The starting design was a 112-residue nanobody for which modeling found no reliable placement on its target, the plasmid stabilization protein ParE from Alphaproteobacteria. All structures and effects described here came from computation, not from experiment.

Target sequence: MRGKRIVSLAAAAQADLDNIAAWTTDNFGPSQAESYIEAIVDTIDELTAQNSPSRSLARDEVAKGMRTLHMRKRGRRGRHFLLYSETEEEVKIQRVLHDGMELSRHLPREDV

Starting nanobody sequence: EVQLVESGGGLVQAGGSLRLSCVASGIGKSILFLAWYRQPPGNERDWVATILQRLIGYADSVKGRFTVSRDNAKNTLYLQMNSLEPEDTATYYCWDGSDSIWGQGTLVTVSS

Here is the predicted structure of the unmutated complex.
Amino acid sequence: MRGKRIVSLAAAAQADLDNIAAWTTDNFGPSQAESYIEAIVDTIDELTAQNSPSRSLARDEVAKGMRTLHMRKRGRRGRHFLLYSETEEEVKIQRVLHDGMELSRHLPREDV
Amino acid sequence: EVQLVESGGGLVQAGGSLRLSCVASGIGKSILFLAWYRQPPGNERDWVATILQRLIGYADSVKGRFTVSRDNAKNTLYLQMNSLEPEDTATYYCWDGSDSIWGQGTLVTVSS
Repeated sequence: MRGKRIVSLAAAAQADLDNIAAWTTDNFGPSQAESYIEAIVDTIDELTAQNSPSRSLARDEVAKGMRTLHMRKRGRRGRHFLLYSETEEEVKIQRVLHDGMELSRHLPREDV
Repeated sequence: EVQLVESGGGLVQAGGSLRLSCVASGIGKSILFLAWYRQPPGNERDWVATILQRLIGYADSVKGRFTVSRDNAKNTLYLQMNSLEPEDTATYYCWDGSDSIWGQGTLVTVSS
């Protein structure tokens, strides 16, 4: 088996993580924020495998080659998903977005 | 109760190198989300680099010149800064995303 892919963060994804951490700390305290960030990190770590998880969805309507991976799965809760791009060797996390708020503006497509 | 202490800042000539350290203490949990930010004089804080386990992100302005690393045994985050330029002059801060806390900062001044 070949080695794992390199996963990196775009600056916008870093800002998303900062905002999530701050919001969760303010509303639920630092212990819950730590657990939530670890769950997001676990979700990101799934992308180090050579192939994306089967629950990942192609989002070519956003841009060719974009995918999303929701953090929720059996044994893990959460309301965020990763927007990422990938090659055979690398994965770049472009955003970390809340599943209830972002579809109307930040994932638009020109379907005209 | 997590505390972050940065060190390694100072005055250096353009083209020089510095290595910054950020020591995390008071932690009963694994710290998985550490980052470097910087605040140039009279400006806002800008993201520099992040390490999440083996996941690494850099701001475009520092790619190829700065390297982030972590020593888990010492709970220490490092920032190796090479080929320093006057625009790298800033107070450099360590950030713990899990607890949403900042260090006190270490000043880096790059003279021409």

Residues were numbered sequentially along each chain, not by an antibody scheme. Every mutation was made in the nanobody and compared with the template, the best design up to that round.

Round 1 modeled Ala35Gly in CDR1, which appeared to impair binding. The mutation removed a methyl group and allowed more backbone freedom, but neither version had a dependable pose, so contacts could not explain the result. The starting design remained the template.

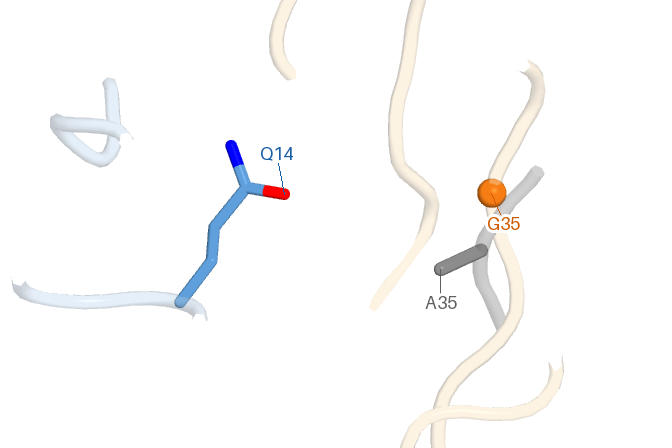
Ala35Gly with target Gln14, showing the old side chain in gray, the new one in orange and target residues in blue. The close-ups each come from a single predicted structure, whose polar contacts are dashed; the description keeps to bonds found in a majority of the models.

In round 2, predicted binding under Leu32Pro was impaired. Proline would restrict the CDR1 backbone, but the placement was again too uncertain for a structural explanation. The mutation was not kept.

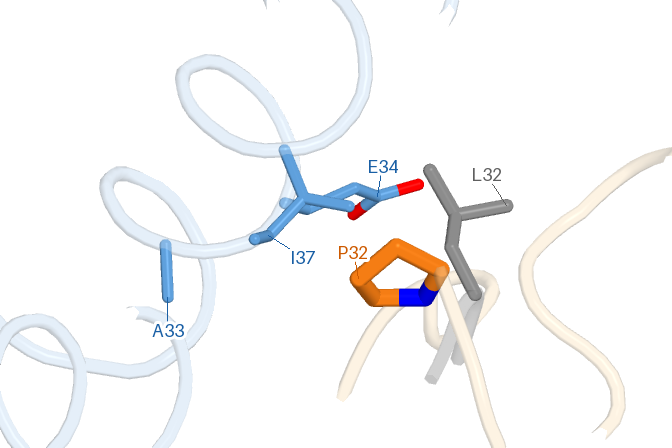
Leu32Pro with target Ala33, Glu34 and Ile37, the old binder superimposed on the new pose.

In round 3, the computed effect of Gln53Arg/Ser98Ile on affinity was strongly beneficial, and a defined pose emerged. In CDR2, Arg53 lay against target Val41 and formed salt bridges with Asp42 and Asp45. In CDR3, Ile98 made a backbone hydrogen bond to target Thr25 and nestled against Pro30, Ala33, Glu34 and Ile37. A cation suited the acidic patch and a branched hydrocarbon the largely nonpolar one, although their contributions could not be separated. The double mutant became the template.

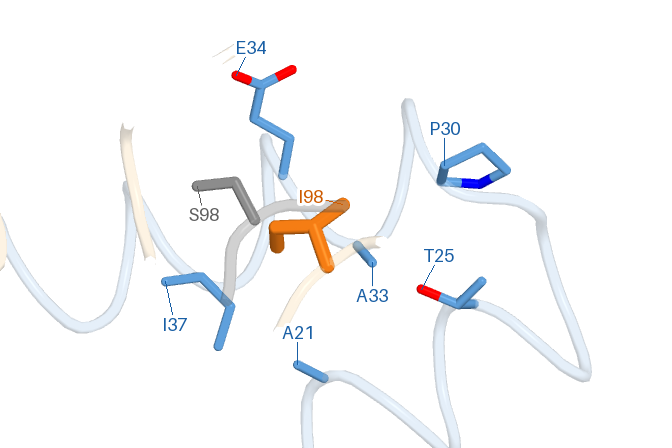
Ser98Ile with target Ala21, Thr25, Pro30, Ala33, Glu34 and Ile37.

On the round 4 prediction, Arg54Asp would make binding stronger. In CDR2, Arg54 had formed a salt bridge with target Asp45, whereas Asp54 had no persistent partner. Elsewhere, nanobody Phe33 reached target Gln14 and Arg53 reached Glu38, while nanobody Trp47 and Leu55 left target Ala10 and Ser8, respectively. The lost bridge did not explain the gain, which may have reflected this resettling of the interface. Asp54 was carried forward.

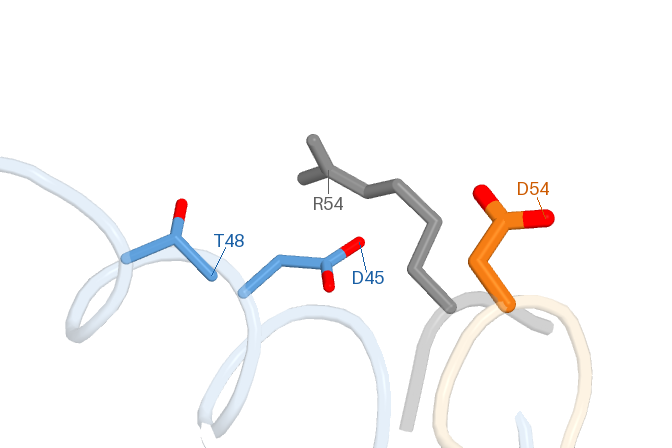
Arg54Asp with target Asp45 and Thr48.

In round 5, the Thr50Ser/Leu52Phe variant was predicted to bind far less strongly than the template. In CDR2, Ser50 kept the hydrogen bond to target Gln14 but lacked threonine's packing against it. Leu52 had rested on target Val41, whereas Phe52 turned toward Leu9, Gln14 and Leu17. In CDR1, Leu32 lost target Glu34 and Ile37, and Phe33 moved from target Gln14 toward Ile37 and Glu38. The larger ring may have disturbed its neighbors, but neither mutation was tested alone, and both were discarded.

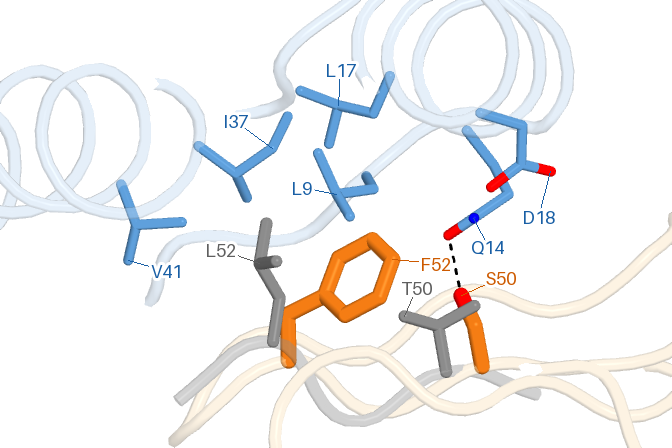
Thr50Ser/Leu52Phe with target Leu9, Gln14, Leu17, Ile37 and Val41.

Round 6 modeled Ser100Lys in CDR3, which appeared to leave binding essentially unaffected. Ser100 had only grazed target Ala22, while the longer lysine lay along Ala22 and Thr25 and paired with Asp26. Losses elsewhere, including the hydrogen bond from nanobody Ser30 to target Glu34, may have offset this gain. The template was unchanged.

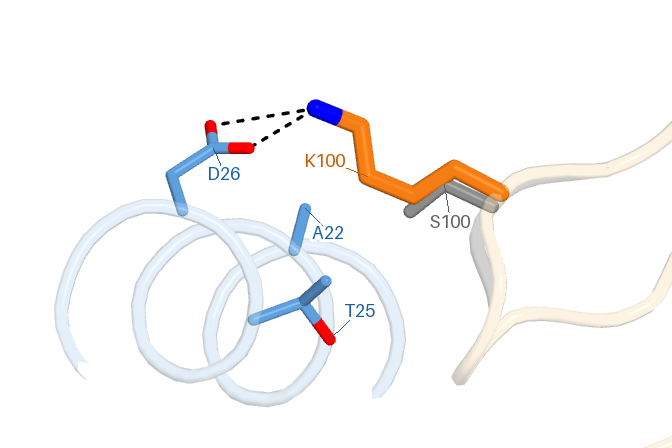
Ser100Lys with target Ala22, Thr25 and Asp26.

In round 7, predicted binding under Phe33Thr was impaired. The CDR1 ring had covered target Gln14, Leu17, Asp18 and Ala21 on one helix, whereas threonine merely brushed Ile37. Nanobody Leu32 also lost target Ile37, and Arg53 lost its packing and salt bridge with target Glu38. These wider losses may have mattered alongside the missing ring. Phe33 was retained.

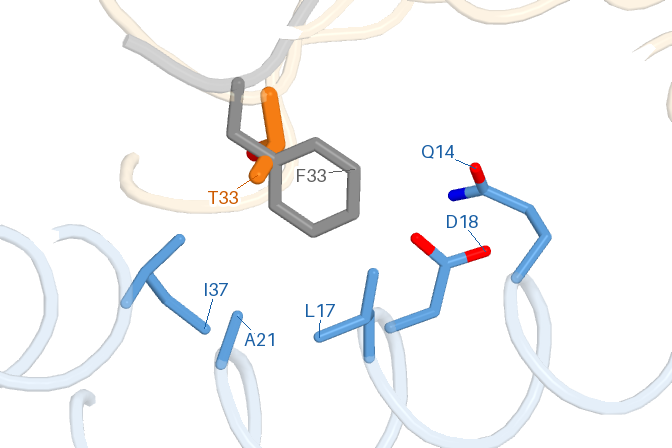
Phe33Thr with target Gln14, Leu17, Asp18, Ala21 and Ile37.

In round 8, the expected effect of Leu32Pro/Gly57Phe/Ser100Lys on affinity was beneficial. Gly57 in CDR2 had made no lasting contact, but Phe57 covered the target strand at Val7, Ser8 and Leu9. Lys100 again bridged to target Asp26. Pro32 kept only target Glu34, giving up leucine's contacts with Ile37 and Glu38, while nanobody Lys29 gained a salt bridge to Glu34. The added nonpolar packing on the strand was a plausible source of the gain, but was not isolated. All three mutations entered the template, including two that had not helped singly in earlier backgrounds.

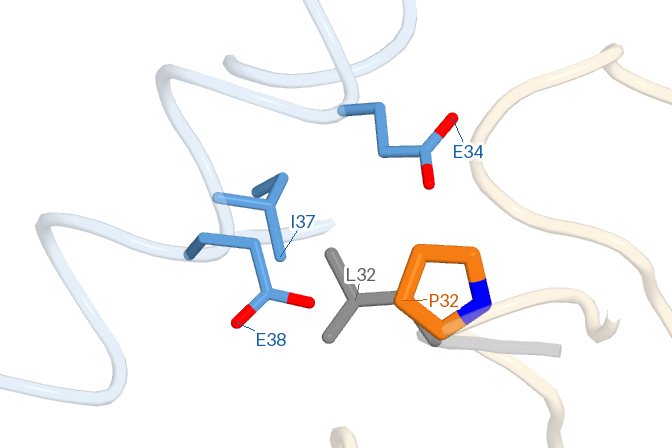
Leu32Pro with target Glu34, Ile37 and Glu38.

On the round 9 prediction, Thr50Leu/Leu52Asp/Arg53Lys would make binding much weaker. Leu50 lost the hydrogen bond and packing with target Gln14, and Asp52 put a charge against nonpolar target Val41. Arg53 had bridged to target Glu38, Asp42 and Asp45, but Lys53 held only Glu38, perhaps because an amine cannot span carboxylates as a guanidinium group can. The pose also shifted. Any of these changes could have contributed, and the variant was rejected.

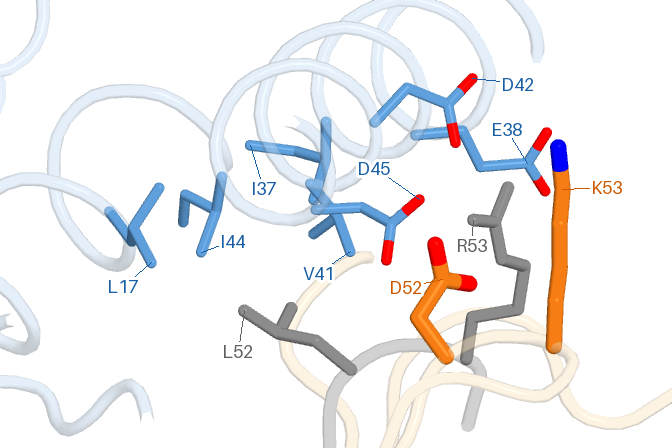
Leu52Asp/Arg53Lys with target Glu38, Val41, Asp42 and Asp45.

In round 10, the Phe33Asn/Leu55Phe variant seemed, in the model, to bind about as strongly as the template. Asn33 gave up the ring's contacts with target Leu17, Asp18 and Ala21 and only skimmed Ile37 and Glu38. In CDR2, Phe55 kept leucine's contacts with target Val41 and Ile44 and extended to Asp45 and Thr48. Salt bridges from nanobody Lys29 to target Glu34 and from Arg53 to target Asp45 disappeared. Neither mutation was adopted.

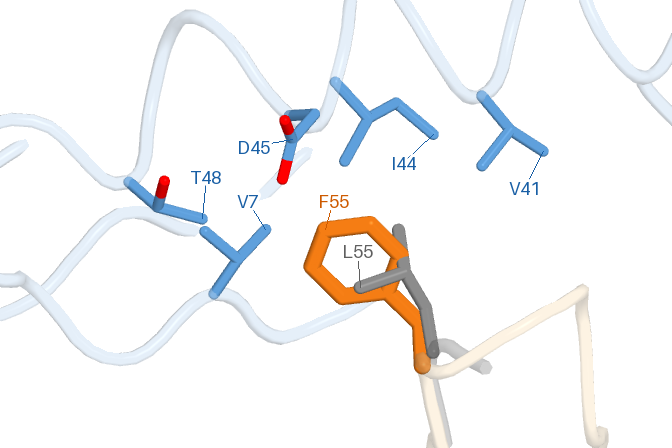
Leu55Phe with target Val41, Ile44, Asp45 and Thr48.

Round 11 modeled Phe33Asn alone, and it too appeared to leave binding unaffected. The amide hydrogen-bonded to target Glu38, possibly compensating for the lost ring in a way that threonine had not in the earlier template. The same salt bridges were lost as in round 10, and the similar outcome suggested that Leu55Phe had added little. The template stood.

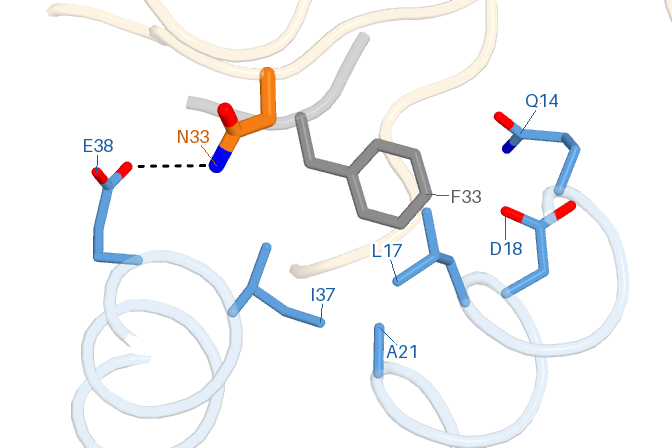
Phe33Asn with target Leu17, Asp18, Ala21, Ile37 and Glu38.

In round 12, predicted binding under Lys29Leu/Ser30Asn/Asp99Arg was preserved. In CDR1, Leu29 lost the salt bridge to target Glu34, and Asn30 lost serine's faint contact with it. In CDR3, the charge reversal at position 99 exchanged a glancing contact with target Pro30 for one with Glu34. These positions appeared peripheral, and the mutations were not retained.

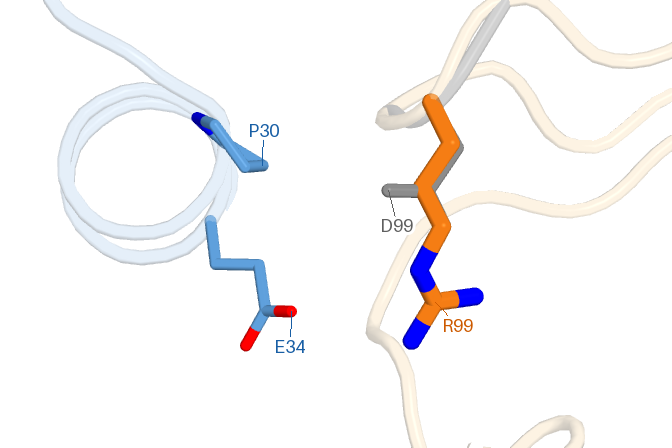
Asp99Arg with target Pro30 and Glu34.

In round 13, the computed effect of Thr50Asn/Leu52Ala/Arg53Ser on affinity was strongly detrimental. Asn50 maintained both the hydrogen bond and the packing with target Gln14, but Ala52 scarcely reached target Val41. Ser53 still met Val41 but could form no salt bridges with target Glu38, Asp42 or Asp45. The contacts pointed to lost bulk and charge at positions 52 and 53, without distinguishing between them. The variant was discarded.

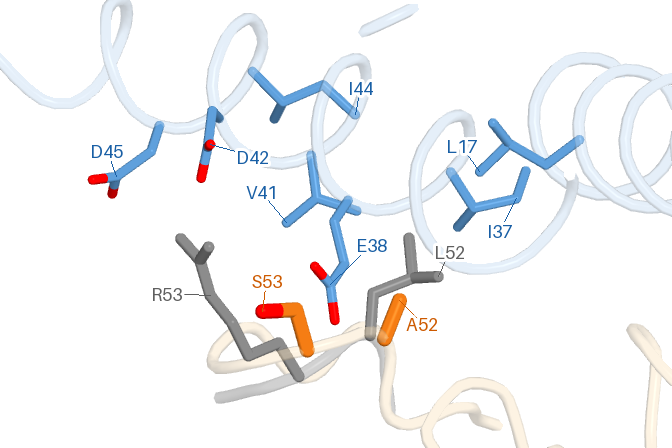
Leu52Ala/Arg53Ser with target Glu38, Val41, Asp42 and Asp45.

On the round 14 prediction, Lys29Leu/Phe33Tyr would make binding little different. Tyr33 kept the ring against target Leu17, Asp18 and Ala21, lost Ile37, and added hydrogen bonds to Gln14 and to Asp18, including its backbone. Leu29 again gave up the bridge to target Glu34. The new hydrogen bonds may only have repaid the cost of removing water from polar groups. The template was kept.

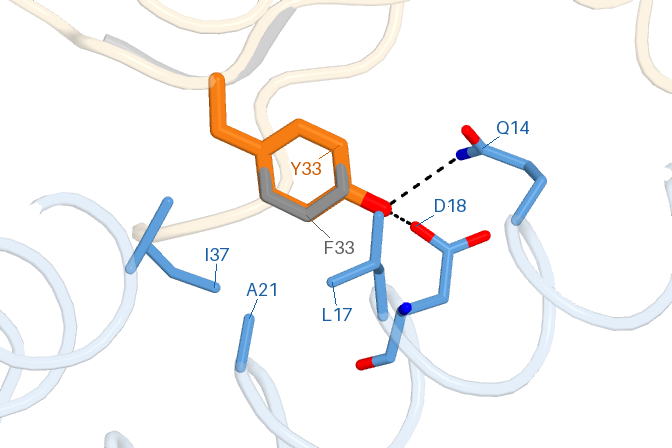
Phe33Tyr with target Gln14, Leu17, Asp18, Ala21 and Ile37.

In round 15, the Gly97Asn variant was predicted to bind about as strongly as the template. Gly97 in CDR3 had lightly contacted target Ala21 and Ala22, whereas Asn97 lay against Asp18 and Ala21 and hydrogen-bonded to Asp18. Nanobody Phe33 moved from target Leu17, Asp18 and Ala21 to Glu34, Glu38 and Val41, suggesting that the two side chains competed for the same surface. Gly97 stayed.

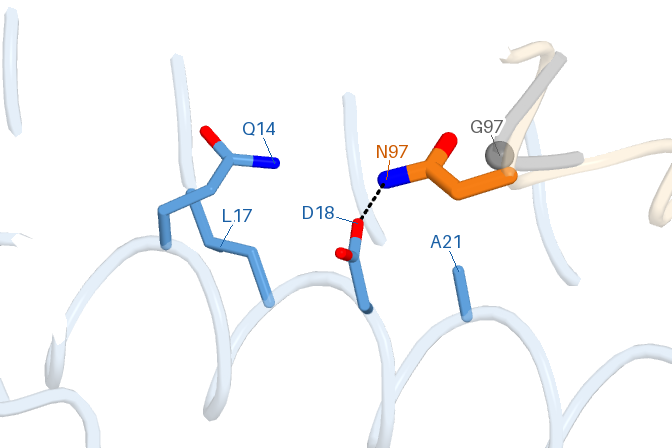
Gly97Asn with target Gln14, Leu17, Asp18 and Ala21.

Round 16 modeled Leu52Trp/Leu55Pro/Asp99Ile, which appeared to impair binding. Trp52 kept target Val41 and added Ile37, Pro55 kept Val41 but lost Ile44, and Ile99 remained marginal beside target Pro30. Nanobody Phe33 lost target Leu17 and Asp18, and Arg53 shifted its packing from target Val41 to Glu38. Crowding by tryptophan or the shorter reach of proline could have been responsible. None of the mutations was kept.

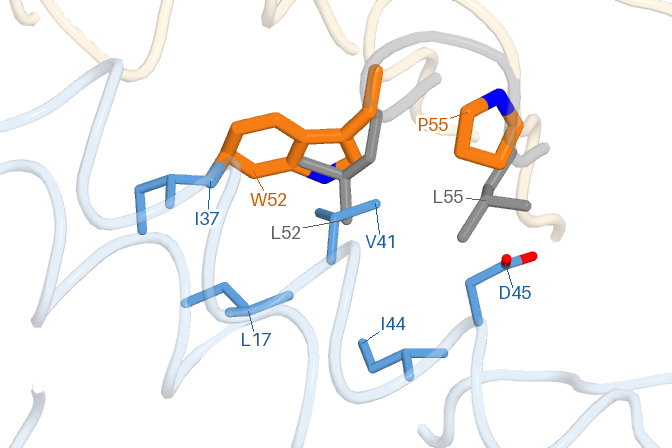
Leu52Trp/Leu55Pro with target Leu17, Ile37, Val41 and Ile44.

In round 17, predicted binding under Phe57Lys was severely impaired, and the nanobody adopted a different pose. Phe57 had covered target Val7, Ser8 and Leu9, whereas Lys57 lay against Val41 and Asp45 and bridged to Glu38 and Asp42. Since glycine here had been compatible with the earlier pose, the added charge may have been as disruptive as the lost ring, drawing this position toward the acidic patch. Phe57 was retained.

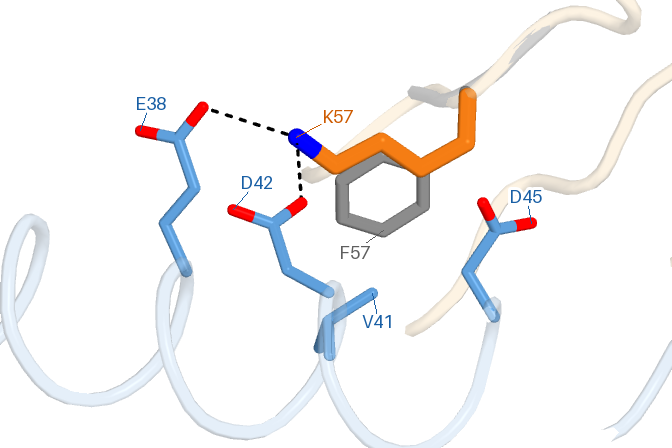
Phe57Lys with target Glu38, Val41, Asp42 and Asp45, the old binder superimposed on the new pose.

The best design overall was that of round 8, Leu32Pro/Gln53Arg/Arg54Asp/Gly57Phe/Ser98Ile/Ser100Lys. It had a confidently modeled interface and was predicted to bind far better than the starting design.

Final nanobody sequence: EVQLVESGGGLVQAGGSLRLSCVASGIGKSIPFLAWYRQPPGNERDWVATILRDLIFYADSVKGRFTVSRDNAKNTLYLQMNSLEPEDTATYYCWDGIDKIWGQGTLVTVSS

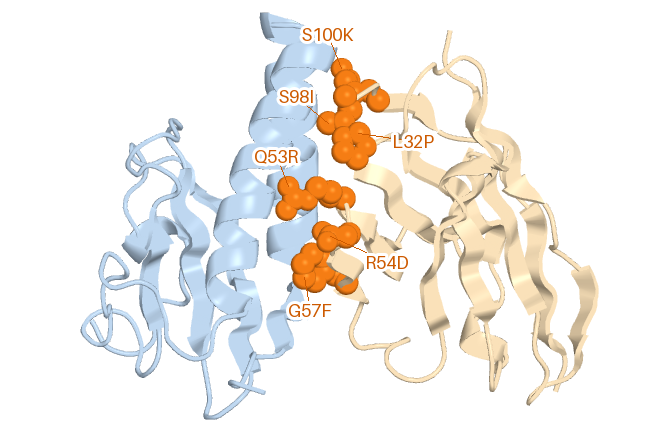
The final complex, with the target in pale blue, the nanobody in pale orange and side chains that differ from the start as orange spheres.

The predictions favored a binder that covered the nonpolar surface of the target's helices and strand while pairing with the surrounding acidic residues. In CDR2, this meant arginine at 53 for target Glu38, Asp42 and Asp45, leucine at 52 for Val41, and threonine at 50 for Gln14, although these positions were only changed in combination. It also meant leucine or phenylalanine at 55 for target Val41 and Ile44, phenylalanine at 57 for the strand, and aspartate over arginine at 54. In CDR3, isoleucine at 98 fitted target Pro30, Ala33 and Ile37, while lysine at 100 paired with Asp26 without a clear benefit alone. Further contacts, never varied, came from nanobody Tyr37 and Trp95 to target Asp18, Trp47 to target Leu9, Ala11 and Gln14, and Asp60 to target Lys92.

Positions 29, 30 and 99 appeared permissive, and position 33 tolerated phenylalanine, tyrosine or asparagine. The predictions argued against threonine at 33, lysine at 57, and jointly replacing Leu52 with Thr50 or Arg53. They did not reward salt bridges or hydrogen bonds for their own sake, particularly where these came at the cost of existing packing.